# Side-chain swaps in a minibinder for PQQ-dependent sugar dehydrogenase

The target was PQQ-dependent sugar dehydrogenase from Pseudomonadota.

Target sequence: MPADNPFVDNSNDIAAQFWSIGHRNVLGMAFDEKGRLWAHEMGPRGGDEFNLIEKGHNYGWPIVSNGRNYTGTDIPDHETRPEFTPPKISWTPVISPSSMSIYNAGKYNDFPAWQGNALISGLSSKALIVVDFDENSRATERYRYDMGERIRSVLNVDGQVWVLEDGNASRLLQLIPQ

Starting binder: QDPDDPSFYVIVFTPEDLAKGAQRVVSSSSSGYTFKRMSPSDRPSIRRILRELLRDNPDDAELREALRQFLSALQ

None of these binders was made or assayed; all structures and binding effects are computed predictions.

## Helix 2 of the binder

Round 1 made the swaps S41E+E52K and came out ahead of the starting binder in the prediction, becoming the reference for the next comparison. Binder position 41 had no stable target contact either way. Nearby in helix 2, E52 had only grazed target L155 and V157, whereas K52 packed against L155. Lysine's long hydrocarbon stem may suit that nonpolar surface, although the paired swaps cannot be credited separately.

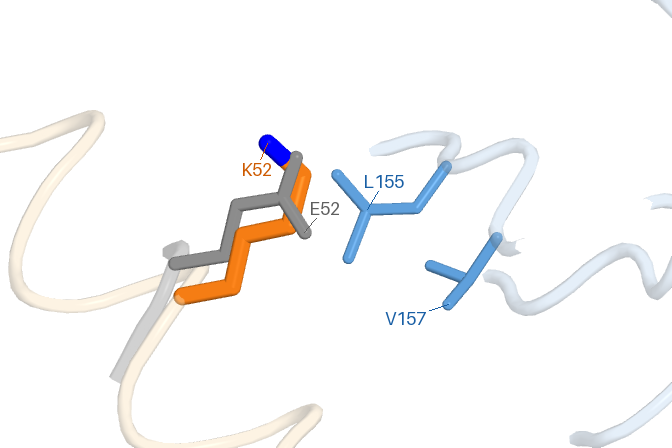
Binder swap E52K beside target L155 and V157, with the old side chain gray, the new one orange and target residues blue. Throughout, dashed lines are the polar contacts of just the one model drawn; the text goes by what most predictions agree on, which may be fewer bonds.

Round 2, S45N+D56Q, was also a better predicted binder, and both swaps were carried forward. Binder residue 45 made no lasting contact before or after, and Q56 skimmed target L155 just as D56 had. Elsewhere, binder K52 added packing on target V157. Shedding an acid beside a nonpolar patch may have helped, but the contacts at the swapped positions did not explain the gain.

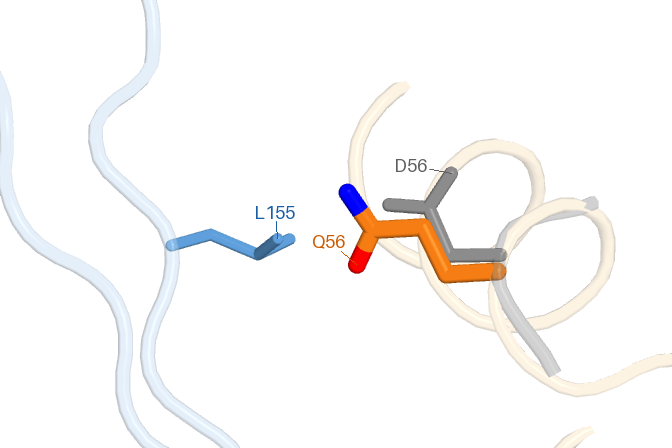
Binder swap D56Q with target L155.

## The helices and the N-terminal loop

In round 3, D4N+F70Y was predicted to be deleterious and was dropped. In the binder's N-terminal loop, N4 preserved the backbone hydrogen bond to target Y143. In helix 3, F70 had lain against target S170, R171 and L172; tyrosine packed only on L172 and hydrogen-bonded to the backbone of S170 and L172. Buried polar groups must give up water, so those bonds may not have repaid the lost packing. Removing the charge at binder position 4 could also have mattered.

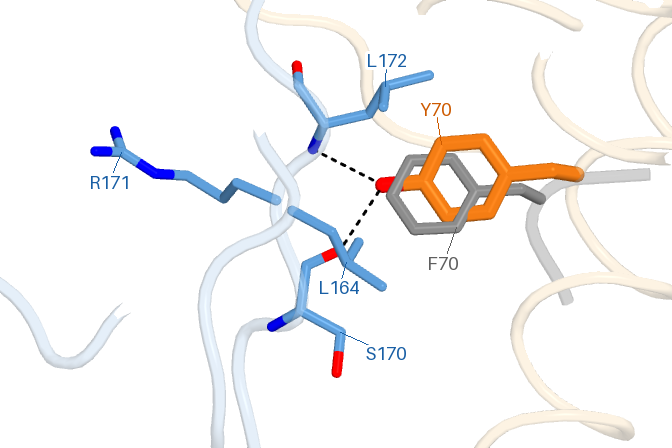
Binder swap F70Y among target L164, S170, R171 and L172.

Round 4 introduced L53N+L67F, which came out far behind in the prediction and was discarded. In binder helix 2, N53 still touched target L155 and added a hydrogen bond to S153. In helix 3, F67 packed on target L164, which L67 had hardly reached. More contact was therefore no guarantee of improvement. A polar amide on a hydrophobic helix face, or a ring too bulky for its space, could have been responsible.

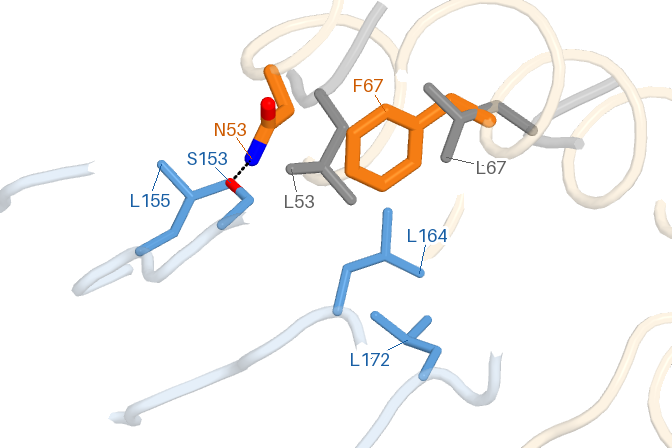
Binder swaps L53N and L67F near target S153, L155, L164 and L172.

## The binder's first strand and the helices

The round 5 pair, V10I+I49V, was predicted to be neutral, leaving the reference unchanged. On the binder's first strand, I10 kept the contact with target L173 but lost the one with L175. In helix 2, I49 had reached target V157, W162 and L172, while the shorter valine reached only W162. Both swaps preserved branched, nonpolar side chains, which was apparently enough.

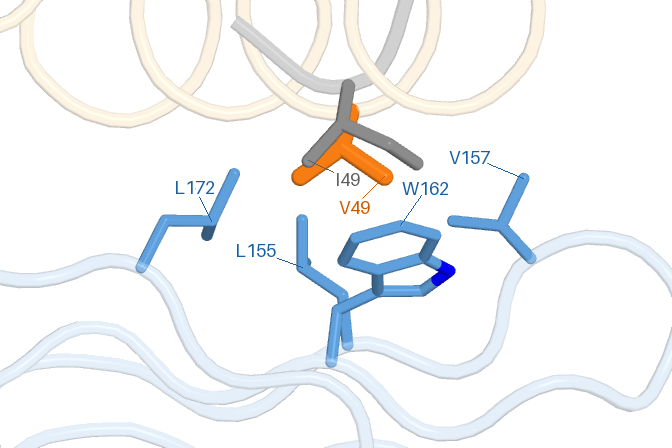
Binder swap I49V facing target L155, V157, W162 and L172.

With P6S+R48K+L50F+Q56M, round 6 was expected to be a much weaker binder, and nothing was kept. Binder P6 had nestled among target F111, A113, W114 and Y143; serine lost A113 and Y143. In helix 2, K48 gave up the salt bridge from R48 to target D158, though binder K52 formed one instead. F50 gained packing on target W162 and L172, as binder I46 lost W162, and M56 merely brushed target N156. Proline both stiffens a loop and stacks well on aromatic rings, making its loss a plausible but unproven cause.

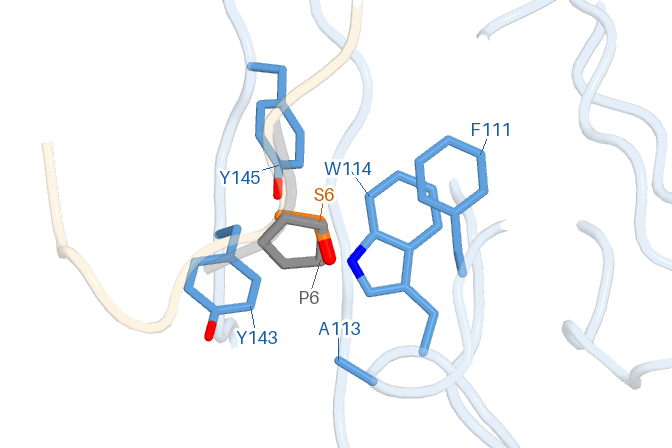
Binder swap P6S beside target F111, A113, W114, Y143 and Y145.

Round 7, F13L+E62N, came out about level in the prediction and was not adopted. Like phenylalanine, L13 on the binder's strand packed on target W162 and L172 and paired its backbone with L172. A sizable hydrophobic group seemed sufficient there, even without a ring. In helix 3, N62 lost only a glancing contact with target N168.

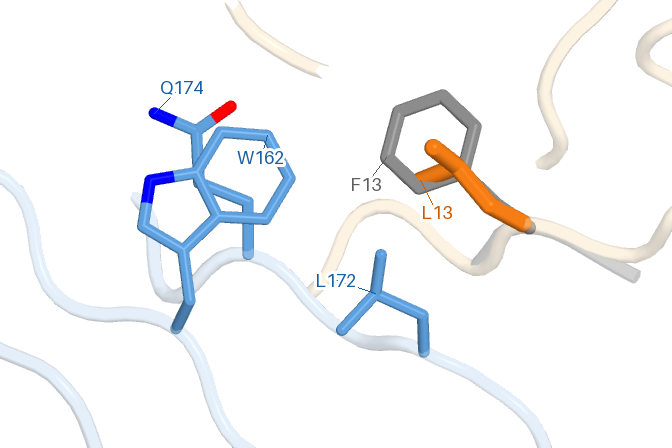
Binder swap F13L with target W162, L172 and Q174.

In round 8, Y9D+L53F+Q56L+L63R was computed to be neutral, so the reference stood. Binder D9 kept its backbone bond to target I176 but exchanged packing there for a hydrogen bond to Q178. F53 spread beyond target L155 to S153, W162, V163, L164 and L172, while L56 settled onto L155. Binder R63 retained leucine's contacts with target R152 and L164, but brought positive charge close to R152. Repulsion may have offset the extra packing.

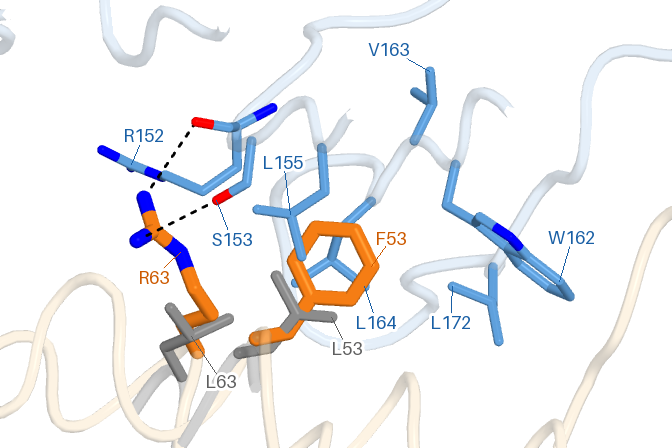
Binder swaps L53F and L63R amid target R152, S153, L155, W162, V163, L164 and L172.

## The binder's loops and strand

Round 9 combined D5R+S28P+N57F+E62R, was computed to be favorable, and became the reference. Binder D5 had packed on target Y143 and hydrogen-bonded to Y145; R5 packed on both tyrosines and bonded to the backbone of R144. Arginine's flat, charged tip is well suited to aromatic neighbors. In the loop after helix 2, F57 lay against target R152 and S153, which asparagine had scarcely met, and binder Q56 gained a hydrogen bond to S153. P28 only grazed target Q178, and R62 skimmed D166, G167 and N168. The contacts pointed toward R5 and F57, without isolating either.

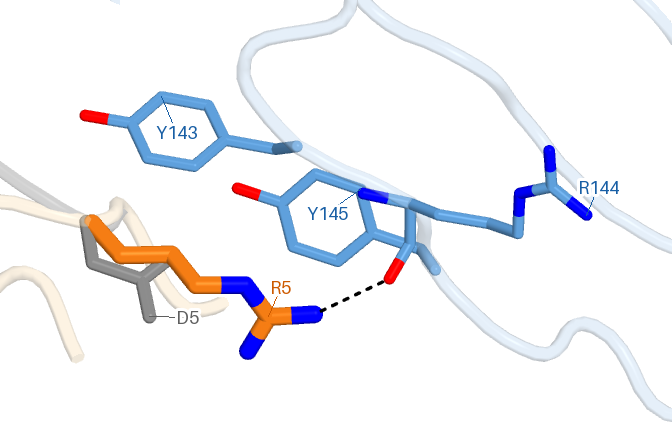
Binder swap D5R alongside target Y143, R144 and Y145.

The round 10 design, D4A+I11A+K52R+F70L, was a poorer predicted binder and was set aside. Binder position 4 stayed marginal, near target A113 and Y143. A11 kept the backbone bond to target Q174 and still touched I176, though alanine offers less surface and favors strands less than isoleucine. R52 packed on target L155 rather than V157, and L70 lost firm contact with R171 and L172. Thinner hydrophobic coverage may have contributed, but no single swap could be blamed.

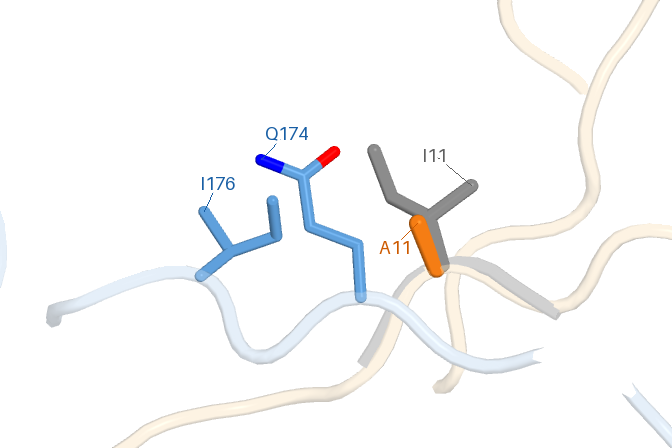
Binder swap I11A opposite target Q174 and I176.

For S7R+Y9D in round 11, predicted binding was essentially unchanged, and neither swap was retained. Binder R7 added packing on target Q178, while D9 again traded packing on I176 for a hydrogen bond to Q178. Both positions kept their backbone bonds, to target Q178 and I176 respectively. Strand pairing relies on main-chain atoms, which probably explains why such different side chains were tolerated.

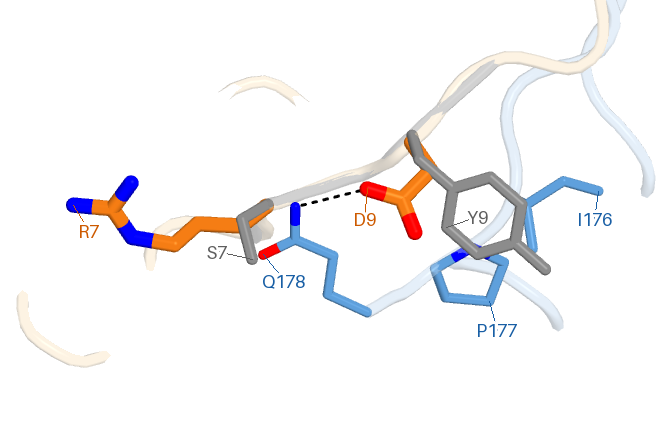
Binder swaps Y9D and S7R next to target I176, P177 and Q178.

Round 12, R5W+I11L+F57D+D60W, came out behind in the prediction and was not kept. Binder W5 packed on target W114, V130, R142 and Y143 but lost Y145 and the bond to R144, while binder D2 and P6 both left Y143. L11 reproduced isoleucine's contacts. In the loop after helix 2, D57 made no stable contact, and W60 replaced the salt bridge to target R152 with packing. The loss may reflect disruption around target Y143, around R152, or both.

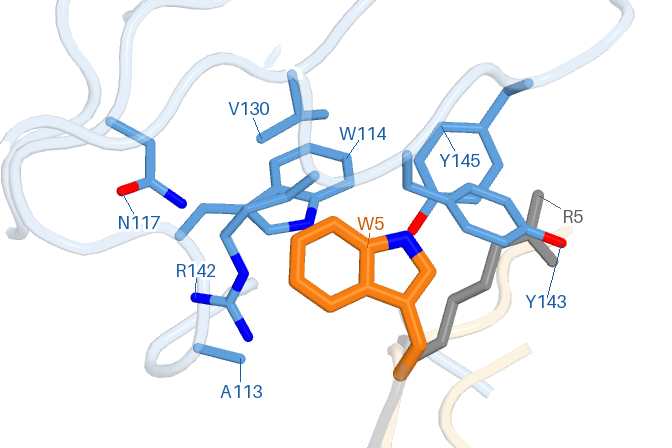
Binder swap R5W among target A113, W114, N117, V130, R142, Y143 and Y145.

In round 13, S7R+V10I was predicted to be neutral and left the reference in place. Binder R7 again leaned on target Q178, and I10 again held L173 while losing L175. Each swap had now appeared in neutral designs with different partners, suggesting that both were individually tolerated.

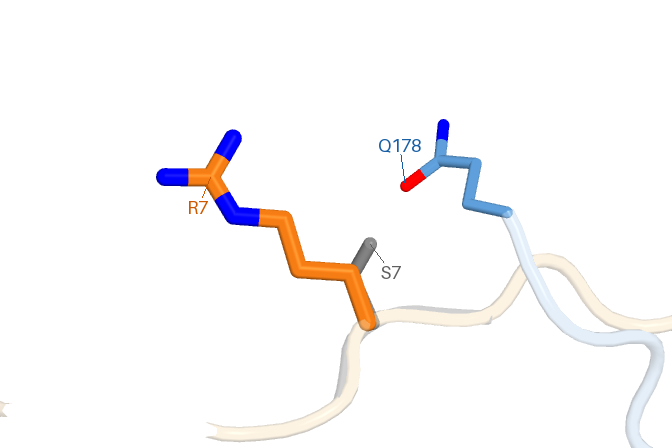
Binder swap S7R beside target Q178.

## Helix 3 and its neighbors

Round 14 tried R48L+F70I, which finished about even in the prediction and was not carried forward. Binder L48 lost the salt bridge to target D158 and only skimmed V157. I70 left target R171 and scarcely reached L172. Meanwhile, binder L50 gained packing on target L172, and F13 on L173 and Q174, perhaps compensating. Neither the bridge nor the ring appeared essential, so the missing R48 bridge was unlikely to explain round 6 alone.

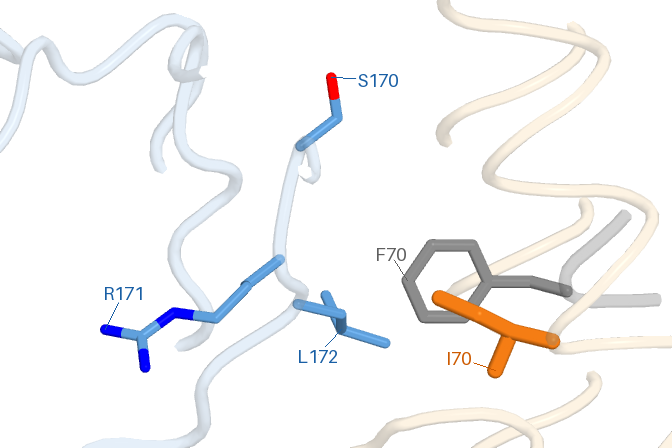
Binder swap F70I near target S170, R171 and L172.

S7E+F70L, in round 15, was likewise computed to be neutral, and the reference stayed. Binder E7 kept the backbone bond to target Q178 and packed on it as arginine had, so either charge seemed acceptable. L70 only brushed target L172, while binder F13 again extended to L173 and Q174. This suggested that F70L alone had not caused the setback in round 10.

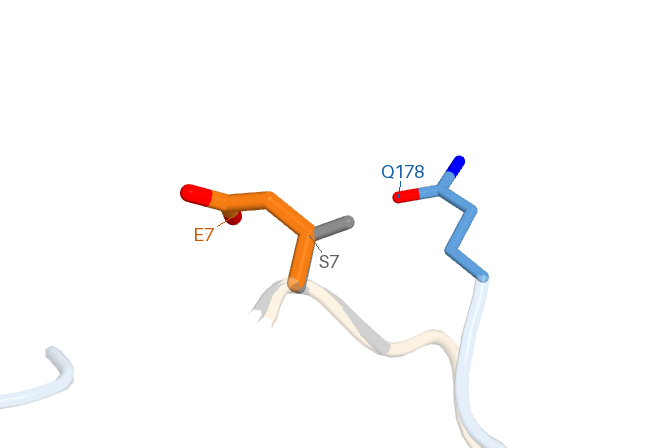
Binder swap S7E with target Q178.

Round 16, L63I+L67F, was expected to be a weaker binder and was rejected. Both binder leucines had packed on target L164. I63 shifted to target R152, F67 made no stable contact, and binder Q56 and F57 lost their interactions with the target's R152–S153 segment. The altered shapes may have unseated helix 3 and the preceding loop. Both rounds containing L67F had lost ground, although it was never tried alone.

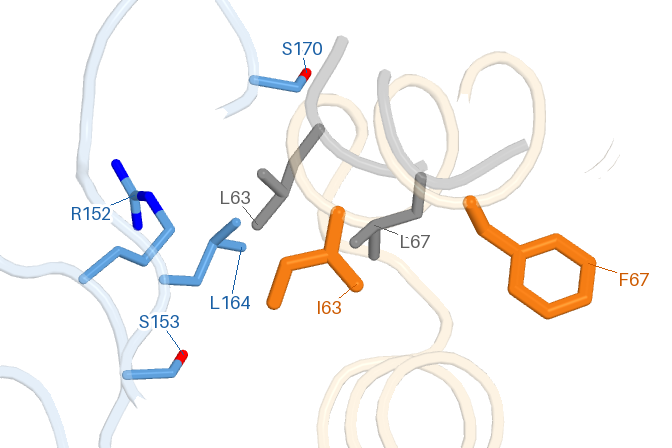
Binder swaps L63I and L67F around target R152, S153, L164 and S170.

## The whole interface

The best design was the round 9 reference, carrying D5R+S28P+S41E+S45N+E52K+D56Q+N57F+E62R. It came out far ahead of the starting binder in the prediction, with a confidently modelled interface.

Final binder: QDPDRPSFYVIVFTPEDLAKGAQRVVSPSSSGYTFKRMSPEDRPNIRRILRKLLRQFPDDARLREALRQFLSALQ

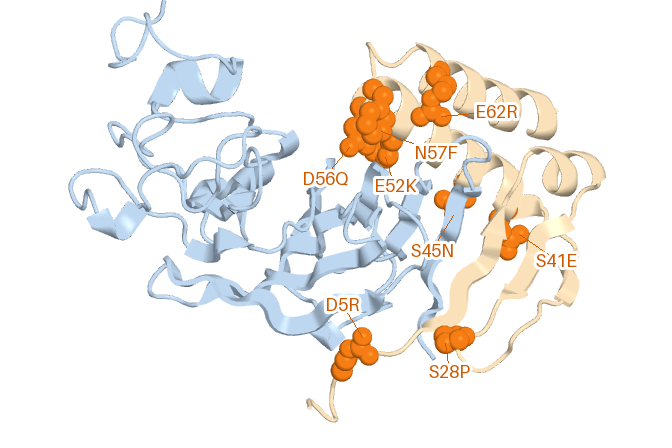
The final complex, with the target pale blue, the binder pale orange and side chains that differ from the start as orange spheres.

The predictions favored a binder whose residues 7, 9, 11 and 13 paired by their backbones with target Q178, I176, Q174 and L172. Side chains at binder positions 7 and 9 could vary, while 10 and 13 accepted similar hydrophobic replacements. Just before this strand, the preferred binder placed R5, P6 and F8 against the aromatic patch of target F111, W114, Y143 and Y145.

On the helical side, the predictions favored nonpolar binder residues at 46, 49 and 53 over target L155, V157, W162 and L172, with leucines at 63 and 67 against L164. At the rim, the best design used K52 on target V157, Q56 and F57 at S153, and D60 paired with R152. Binder position 70 accepted phenylalanine, leucine or isoleucine, and the R48 salt bridge appeared optional.

The predictions argued against polar groups at binder positions 6, 53 and 70, larger rings at 5 and 67, and stripping away the F57 and D60 contacts with target R152. Each warning came from combined swaps, so it remains an inference about the individual position.